# Reading a minibinder's interface with a SpoIIAA-like protein

Our target is a SpoIIAA-like protein from Alphaproteobacteria, possibly one domain of a longer chain. The site is a stretch of beta sheet bordered by helices, and facing it is a helical minibinder of 74 residues.

Here is the target: MPLHWKIAPLEQMVVCVSEGVVSKDELMAYFKALEEAGAGCYRKLLDASRAECHLSADETADLAACAKSLKGPGTPGPMAIFTGSSGNDEFVRSVSALLRPGRRLRTFSTIHAARRWLDSAPLGRTS

And here is the starting binder: MSEREEREMRELFRRVKSFIRMLYGEEGRESIERLERLYEEGGKGDEKIRKLYEYLRRPRPVSLEEFVRFFNSL

Structure prediction before any mutation:
Amino acid sequence: MPLHWKIAPLEQMVVCVSEGVVSKDELMAYFKALEEAGAGCYRKLLDASRAECHLSADETADLAACAKSLKGPGTPGPMAIFTGSSGNDEFVRSVSALLRPGRRLRTFSTIHAARRWLDSAPLGRTS
Amino acid sequence: MSEREEREMRELFRRVKSFIRMLYGEEGRESIERLERLYEEGGKGDEKIRKLYEYLRRPRPVSLEEFVRFFNSL
Repeated sequence: MPLHWKIAPLEQMVVCVSEGVVSKDELMAYFKALEEAGAGCYRKLLDASRAECHLSADETADLAACAKSLKGPGTPGPMAIFTGSSGNDEFVRSVSALLRPGRRLRTFSTIHAARRWLDSAPLGRTS
Repeated sequence: MSEREEREMRELFRRVKSFIRMLYGEEGRESIERLERLYEEGGKGDEKIRKLYEYLRRPRPVSLEEFVRFFNSL
């Protein structure tokens, strides 16, 4: 199972680990879990150091539409992606294609740097 | 332990370590060192790592203090 997450309501944070090839169905399950928990506005930290994602254009379009339909009132929270020391540009491009341009997204070479950036970032919610 | 089971345990260990780092930041460093010793032990250490993962993955708030207390109870 390549995608694992924990939604942490007290911290208003979502932490994810991606291990291997992440599928469209797993990403849809993740979006649904966010919606059910009301966690769209939470800070998100993703360990993608061992992740792959090879979405087709049709799959990307479906996921982007799903992500839009799952957003409640307010704005999506910031996302920090840990890519490992060598980077993971293909995975980051795939994830970026699913998100609106207003989404705060940054990549990091260490989890500690990613966590520090998120701790200083405002939540996505306006109310 | 089979090669498949070894791979699955290694993946679980890395996943738990990553969750601790992401959830607790720098304050989780001591817990990471303890986790690494459990993994090196194997056997009972592996079972404790599985229990740590099950505790972390539940949809409930887990402060560092509560996590360390649970870790100590194992």

The binder's first helix lies across the target's strands, over Val15, Val17 and Leu45. Its second helix reaches the target's His112 and Arg116, while its third helix and the following loop run alongside the target's Lys6.

Every structure here is computed, and each replacement's effect is inferred from a model's assessment of the interface, not measured. Each trial starts from the best design so far, which we call the parent sequence, and is compared with it.

## 1. Leu23 to Phe

Per the model, Leu23 to Phe probably lowers affinity for the target a great deal. In the binder's first helix, Leu23 rests against the target's Lys6 and Val15, and its backbone hydrogen-bonds to Arg115. With phenylalanine, the binder can no longer be placed reliably. The ring may be too bulky for that space, and we keep leucine.

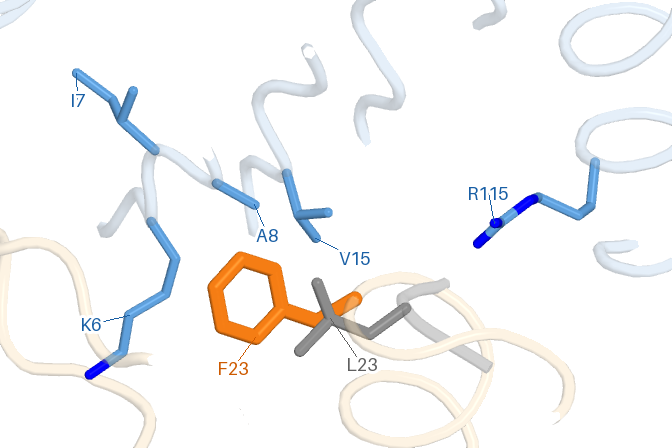
Leu23 to Phe, with the old side chain in gray, the new one in orange, and target residues including Lys6, Val15 and Arg115 in blue. Dashes in these pictures mark polar contacts in a single prediction; some don't hold up in repeat predictions, and the text doesn't count them.

## 2. Arg15 to Gln

Should Arg15 to Gln be adopted, the target is predicted to be held far more weakly. Arg15, also in the first helix, lies against the target's His4 and Val17, with a hydrogen bond to His4 and a salt bridge to Glu19. Glutamine gives no trustworthy complex. Perhaps it stays polar while failing to reproduce arginine's polar bonds. The parent sequence stands.

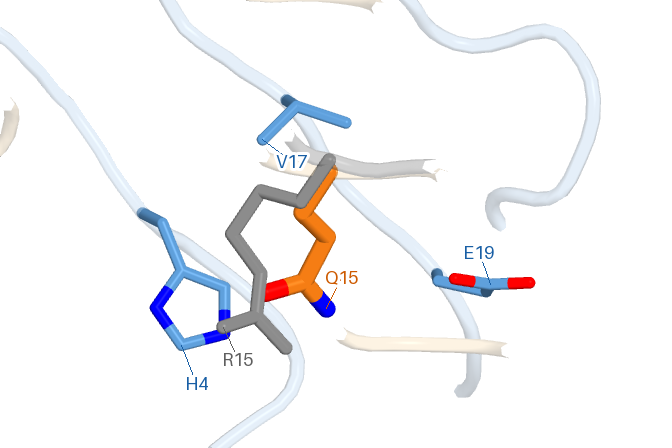
Arg15 to Gln beside the target's His4, Val17 and Glu19.

## 3. Leu23 to Pro

Against the target, the Leu23 to Pro variant is predicted to perform far worse than the parent sequence. The model finds no convincing way to seat it. Proline lacks the backbone amide hydrogen that a helix uses, so it plausibly distorts this turn as well as giving up leucine's reach toward the target's Lys6 and Val15. Leucine stays.

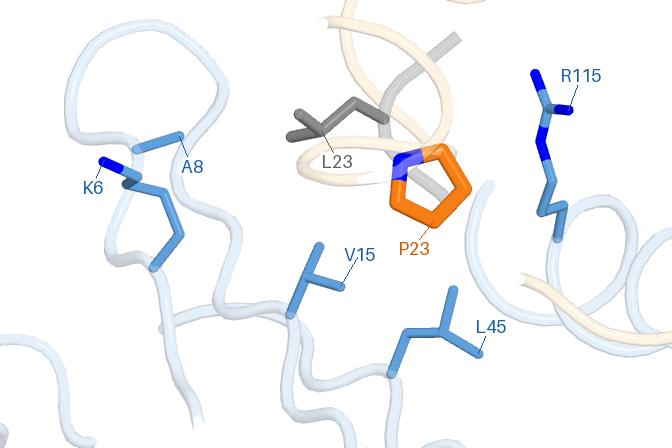
Leu23 to Pro near the target's Lys6, Val15, Leu45 and Arg115.

## 4. Arg58 to Ala

Predicted binding to the target under Arg58 to Ala is improved. This binder loop residue hydrogen-bonds to the target's Lys6 through its backbone, and alanine does the same, so the contacts do not explain the gain. One possibility is that removing a long, positive side chain helps beside a lysine. Ala58 joins the parent sequence.

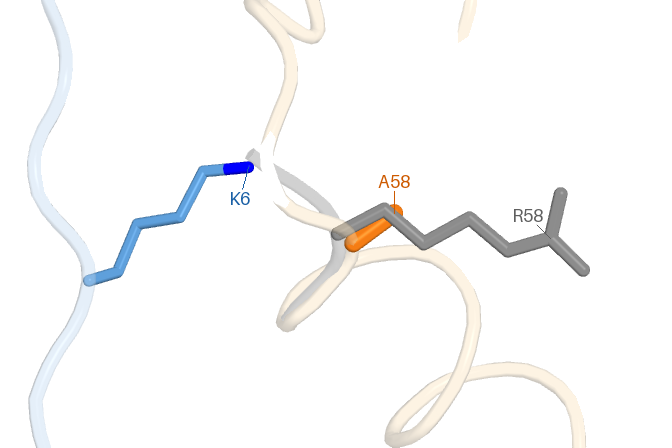
Arg58 to Ala next to the target's Lys6.

## 5. Arg21 to Gln and Leu23 to Tyr

Per the model, Arg21 to Gln together with Leu23 to Tyr probably lowers affinity sharply. Gln21 still touches the target's Ile111, as arginine does. Tyr23 keeps leucine's contacts with the target's Lys6, Val15 and Arg115 and adds Ala8, so touching more need not mean fitting better. The result echoes phenylalanine at 23, but we cannot divide the blame between these first-helix replacements. Neither is kept.

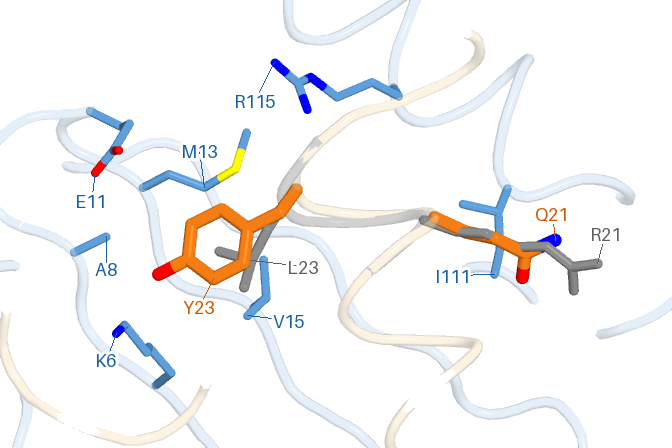
Arg21 to Gln and Leu23 to Tyr, with the target's Lys6, Ala8, Val15, Ile111 and Arg115.

## 6. Leu23 to Val

Should Leu23 to Val be adopted, we expect the target to be held more weakly. Valine keeps the contact with the target's Val15 and the backbone bond to Arg115, but falls short of Lys6. The penalty is milder than for phenylalanine or proline, which suggests that aliphatic character suits this spot and that leucine has the better length. We stay with leucine.

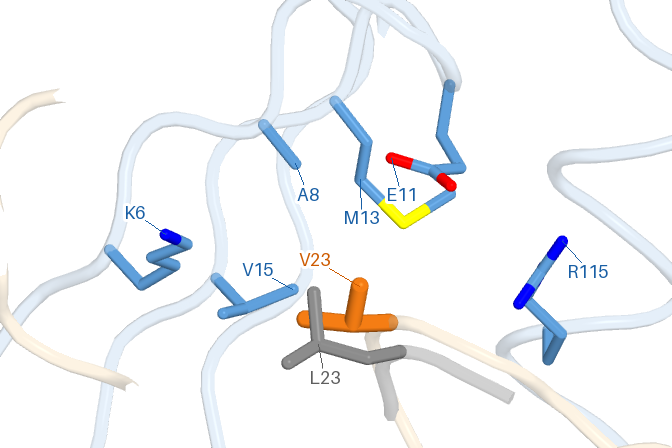
Leu23 to Val among the target's Lys6, Met13, Val15 and Arg115.

## 7. Met22 to Tyr

The Met22 to Tyr variant performs far worse than the parent sequence in the prediction. From the first helix, Met22 nestles among the target's Val15, Leu45, Asp47 and Ile111, with its backbone bonded to Arg115. Tyrosine leaves the binder's placement uncertain. A flexible methionine can presumably follow this largely hydrophobic hollow where a rigid ring cannot, and Met22 is retained.

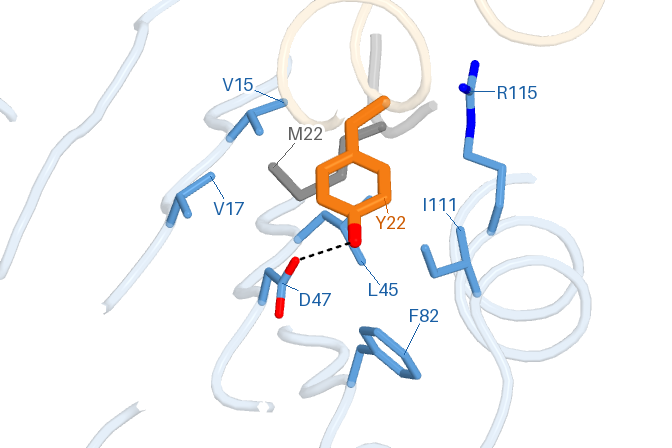
Met22 to Tyr, with the target's Val15, Leu45, Asp47, Phe82 and Ile111.

## 8. Arg15 to Lys

Modelled binding under Arg15 to Lys is severely impaired. Lysine still lies against the target's His4 and Val17, but loses the hydrogen bond to His4 and the salt bridge to Glu19. New contacts from the binder's Glu11 to the target's Glu19, and from the binder's Tyr53 to the target's His4, do not compensate. Positive charge alone seems insufficient here, and the parent sequence is unchanged.

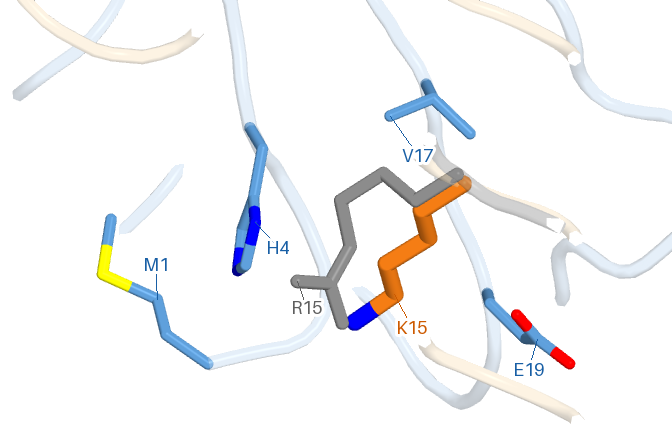
Arg15 to Lys beside the target's Met1, His4, Val17 and Glu19.

## 9. Arg15 to Leu

Per the model, Arg15 to Leu probably boosts affinity for the target. Leucine gives up arginine's polar bonds yet stays against the target's His4, Val17 and Glu19, and the binder's neighboring Arg14 takes up a salt bridge with Glu19. Meanwhile, the binder's Met22 trades the target's Asp47 for Cys16, and the binder's Val62 meets the target's Glu11.

A reasonable reading is that this patch welcomes a compact, nonpolar cover, and accepts a long polar side chain only when it makes bonds as arginine does. We carry Leu15 forward.

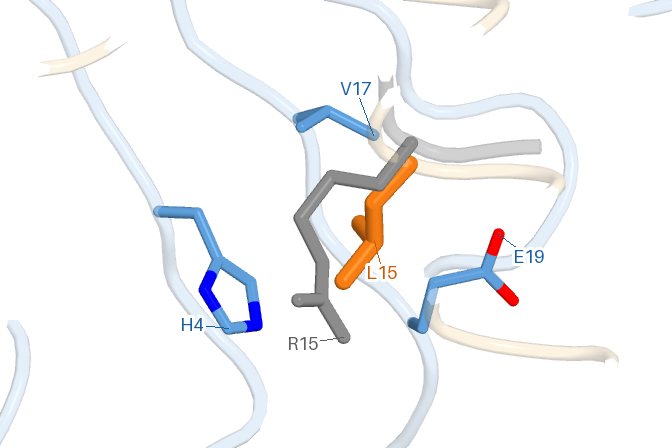
Arg15 to Leu, with the target's His4, Val17 and Glu19.

## 10. Ser18 to Leu and Val62 to Arg

Should Ser18 to Leu and Val62 to Arg be adopted, the computed hold on the target becomes far weaker. Ser18, in the first helix, hydrogen-bonds to the target's Asp47, while Val62, in the loop, touches the target's Glu11 and bonds to it through the backbone. The variant yields no dependable complex. Leucine's side chain cannot hydrogen-bond to a carboxylate, but either replacement could be responsible, and both are dropped.

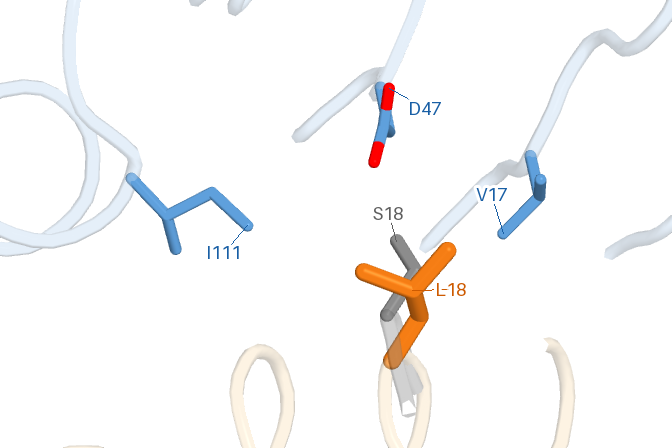
Ser18 to Leu near the target's Val17, Asp47 and Ile111.

## 11. Leu15 to Thr

Against the target, the Leu15 to Thr variant is predicted to perform about on par with the parent sequence. Threonine covers the target's His4 and Val17 without reaching Glu19. The binder also loses Met22's contact with the target's Cys16, and hydrogen bonds from Glu26 and Arg57 to the target's His112 and Trp5, respectively, at little apparent cost. A compact, uncharged residue seems sufficient at 15. With nothing gained, leucine remains.

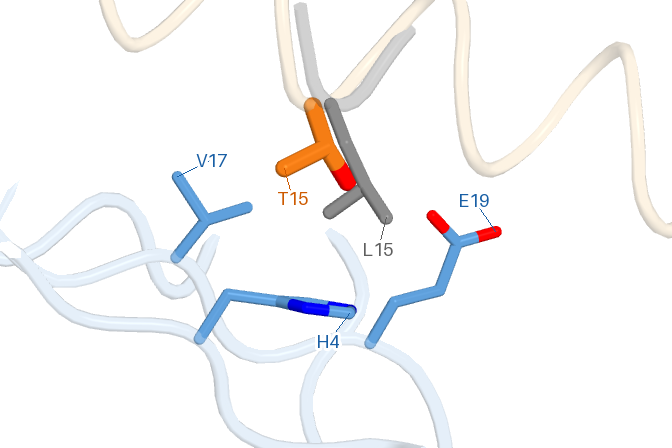
Leu15 to Thr alongside the target's His4, Val17 and Glu19.

## 12. Glu26 to Asn

Predicted binding under Glu26 to Asn is impaired. From the second helix, Glu26 leans on the target's His112 and hydrogen-bonds to it, whereas the shorter asparagine only grazes it. Elsewhere, the binder's Met22 regains the target's Asp47, and Val62 loses its packing against the target's Glu11. Reach and negative charge probably both help beside this arginine-bearing target helix, and we keep Glu26.

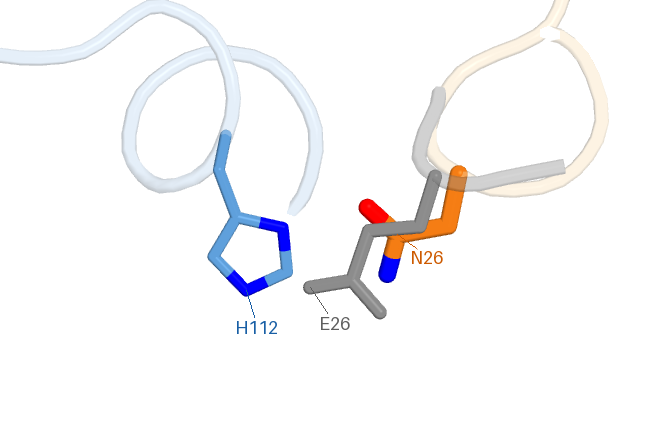
Glu26 to Asn next to the target's His112.

## 13. Ala58 to Phe

Per the model, Ala58 to Phe probably lowers affinity by a wide margin. The backbone bond to the target's Lys6 survives, but the binder's Arg57 loses its hydrogen bond to the backbone of the target's Trp5, and Val62 no longer rests against the target's Glu11. Since alanine outranks both arginine and phenylalanine, bulk may unsettle this loop. Ala58 stays.

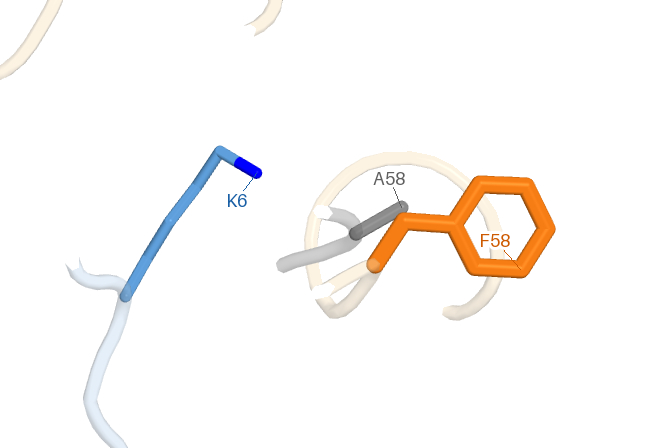
Ala58 to Phe beside the target's Lys6.

## 14. Leu56 to Asp

Should Leu56 to Asp be adopted, the target is expected to be held much more weakly. Locally this third-helix replacement looks attractive, since aspartate keeps the backbone bond to the target's Lys6 and adds a salt bridge to it. The binder's Phe19 and Met22 also gain contacts.

But look at the neighbors. The binder's Arg57 and Ala58 lose their hydrogen bonds to the target's Trp5 and Lys6, and its Pro61 shifts from the target's Leu10 to Ala8. The charge pair apparently comes at the expense of the loop's alignment along the strand. We keep Leu56.

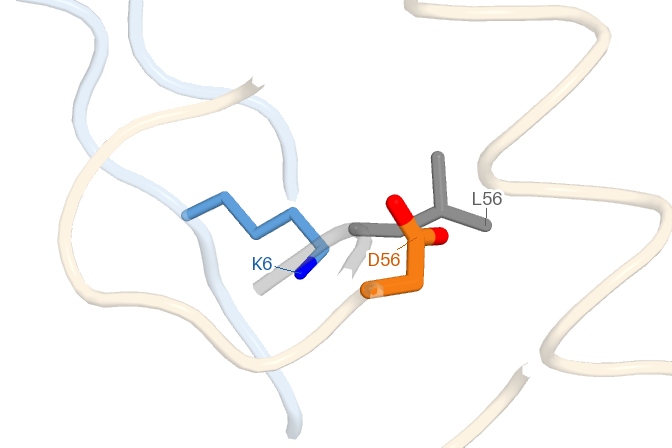
Leu56 to Asp, with the target's Lys6.

## 15. Met22 to Asp

The Met22 to Asp variant is computed to perform far worse than the parent sequence. Methionine here touches the target's Val15, Cys16, Leu45 and Ile111, and with aspartate the model cannot settle on a bound arrangement. Burying a short, charged side chain among hydrophobic groups, near the target's own Asp47, is likely to be costly. Methionine remains.

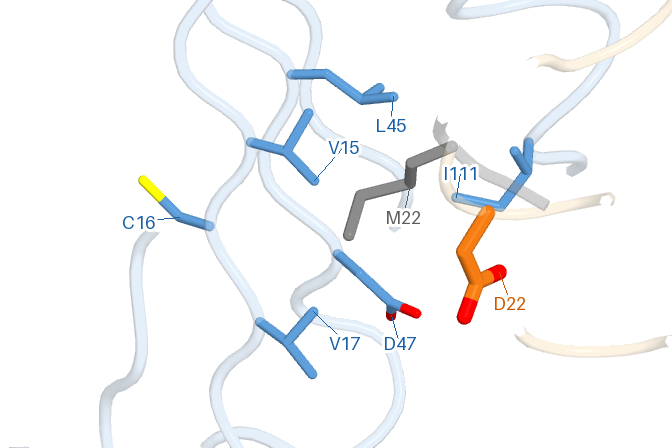
Met22 to Asp among the target's Val15, Cys16, Leu45, Asp47 and Ile111.

## 16. Phe19 to Thr

Modelled binding under Phe19 to Thr is greatly impaired. From the first helix, the ring of Phe19 spans the target's His4, Trp5, Val15 and Val17, bridging neighboring strands. Threonine gives no reliable placement, presumably because it is too small and polar to cover that surface. We keep the phenylalanine.

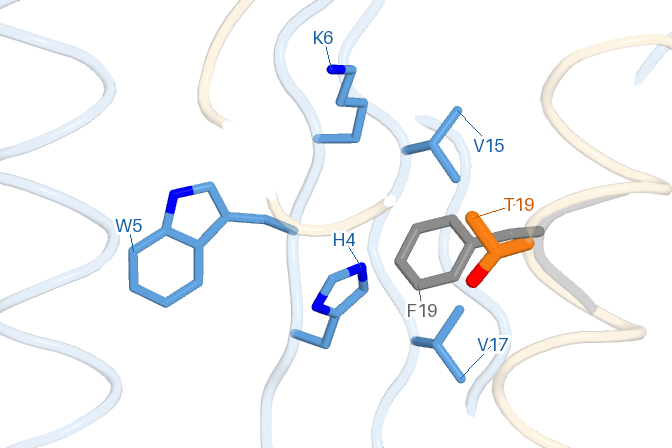
Phe19 to Thr, with the target's His4, Trp5, Lys6, Val15 and Val17.

## 17. Arg29 to Glu and Pro61 to Ser

Per the model, Arg29 to Glu together with Pro61 to Ser probably boosts affinity. In the second helix, Arg29 has no consistent partner on the target, whereas Glu29 touches and hydrogen-bonds to His112. The binder's Glu26 exchanges its own bond to that histidine for a salt bridge with the target's Arg116.

In the loop, Ser61 keeps proline's contact with the target's Leu10 and adds hydrogen bonds to that residue's backbone and to the target's Glu11, although the binder's Val62 loses its packing there. The binder's Arg21 and Met22 also pick up the target's His112 and Asp47, respectively. Either replacement could supply the gain, and both go forward.

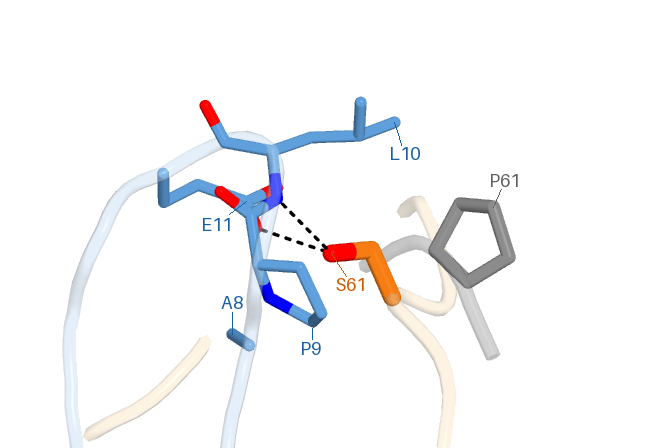
Pro61 to Ser beside the target's Ala8, Pro9, Leu10 and Glu11.

## 18. Met22 to Leu and Tyr24 to Ile

Should Met22 to Leu and Tyr24 to Ile be adopted, the target is predicted to be held more weakly. Leu22 keeps most of methionine's contacts but misses the target's Cys16, while position 24, also in the first helix, only brushes the target's Arg115 either way. The binder's Ser18, Ser61 and Val62 gain contacts, but its Glu11 and Leu23 part from the target's Glu19 and Lys6, and its Tyr53 loses a hydrogen bond to the target's His4. The binder may sit a little differently, though we cannot say which replacement is responsible. Neither is kept.

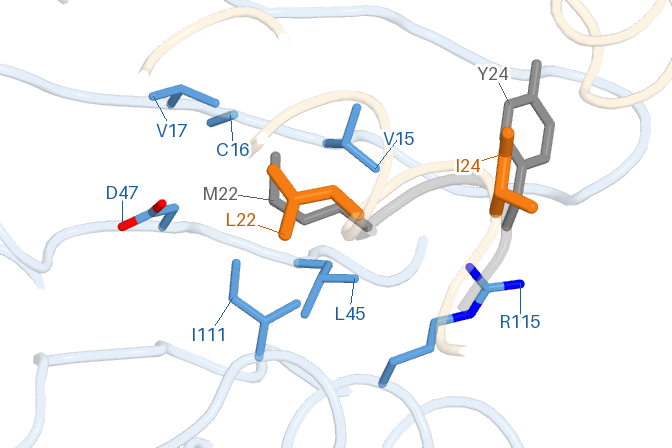
Met22 to Leu and Tyr24 to Ile, with the target's Val15, Cys16, Leu45, Ile111 and Arg115.

## What this target wants from a binder

The best design overall comes from trial 17 and carries Arg15 to Leu, Arg29 to Glu, Arg58 to Ala and Pro61 to Ser. It ranks far above the start, and its interface is predicted with confidence.

Here is its sequence: MSEREEREMRELFRLVKSFIRMLYGEEGEESIERLERLYEEGGKGDEKIRKLYEYLRAPRSVSLEEFVRFFNSL

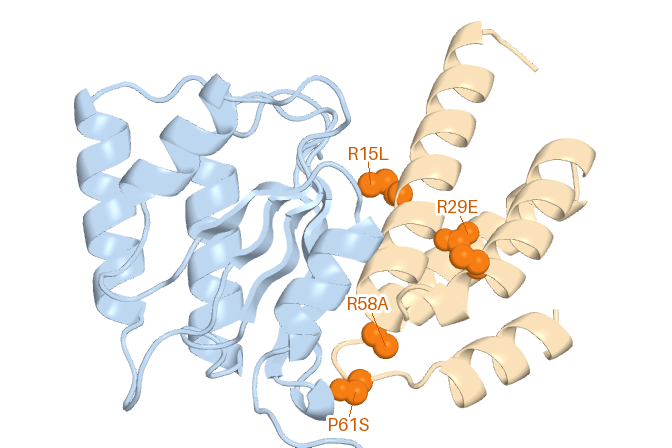
The whole final complex, with the target in pale blue, the binder in pale orange, and side chains that differ from the start as orange spheres.

The predictions favor a hydrophobic face on the binder's first helix: a broad ring at 19, a flexible methionine at 22 and leucine at 23, gathered around the target's Val15. Position 15 does best with a compact, uncharged residue, leucine or threonine, over the target's His4 and Val17.

Around that core, they favor well-placed polar groups, with the binder's Glu26 facing the target's His112 and Arg116. The binder's Ser18, Glu29 and Ser61 supply hydrogen bonds too, though each is tested only in a paired replacement. Along the target's Lys6, the binder relies on backbone hydrogen bonds and fares best with leucine at 56 and a small residue at 58.

Finally, the predictions argue against rings or a shorter side chain at 23, tyrosine or aspartate at 22, a small polar residue at 19, and glutamine or lysine at 15. They also discourage asparagine at 26, bulk at 58, and aspartate at 56, where a new salt bridge comes with the loss of neighboring hydrogen bonds.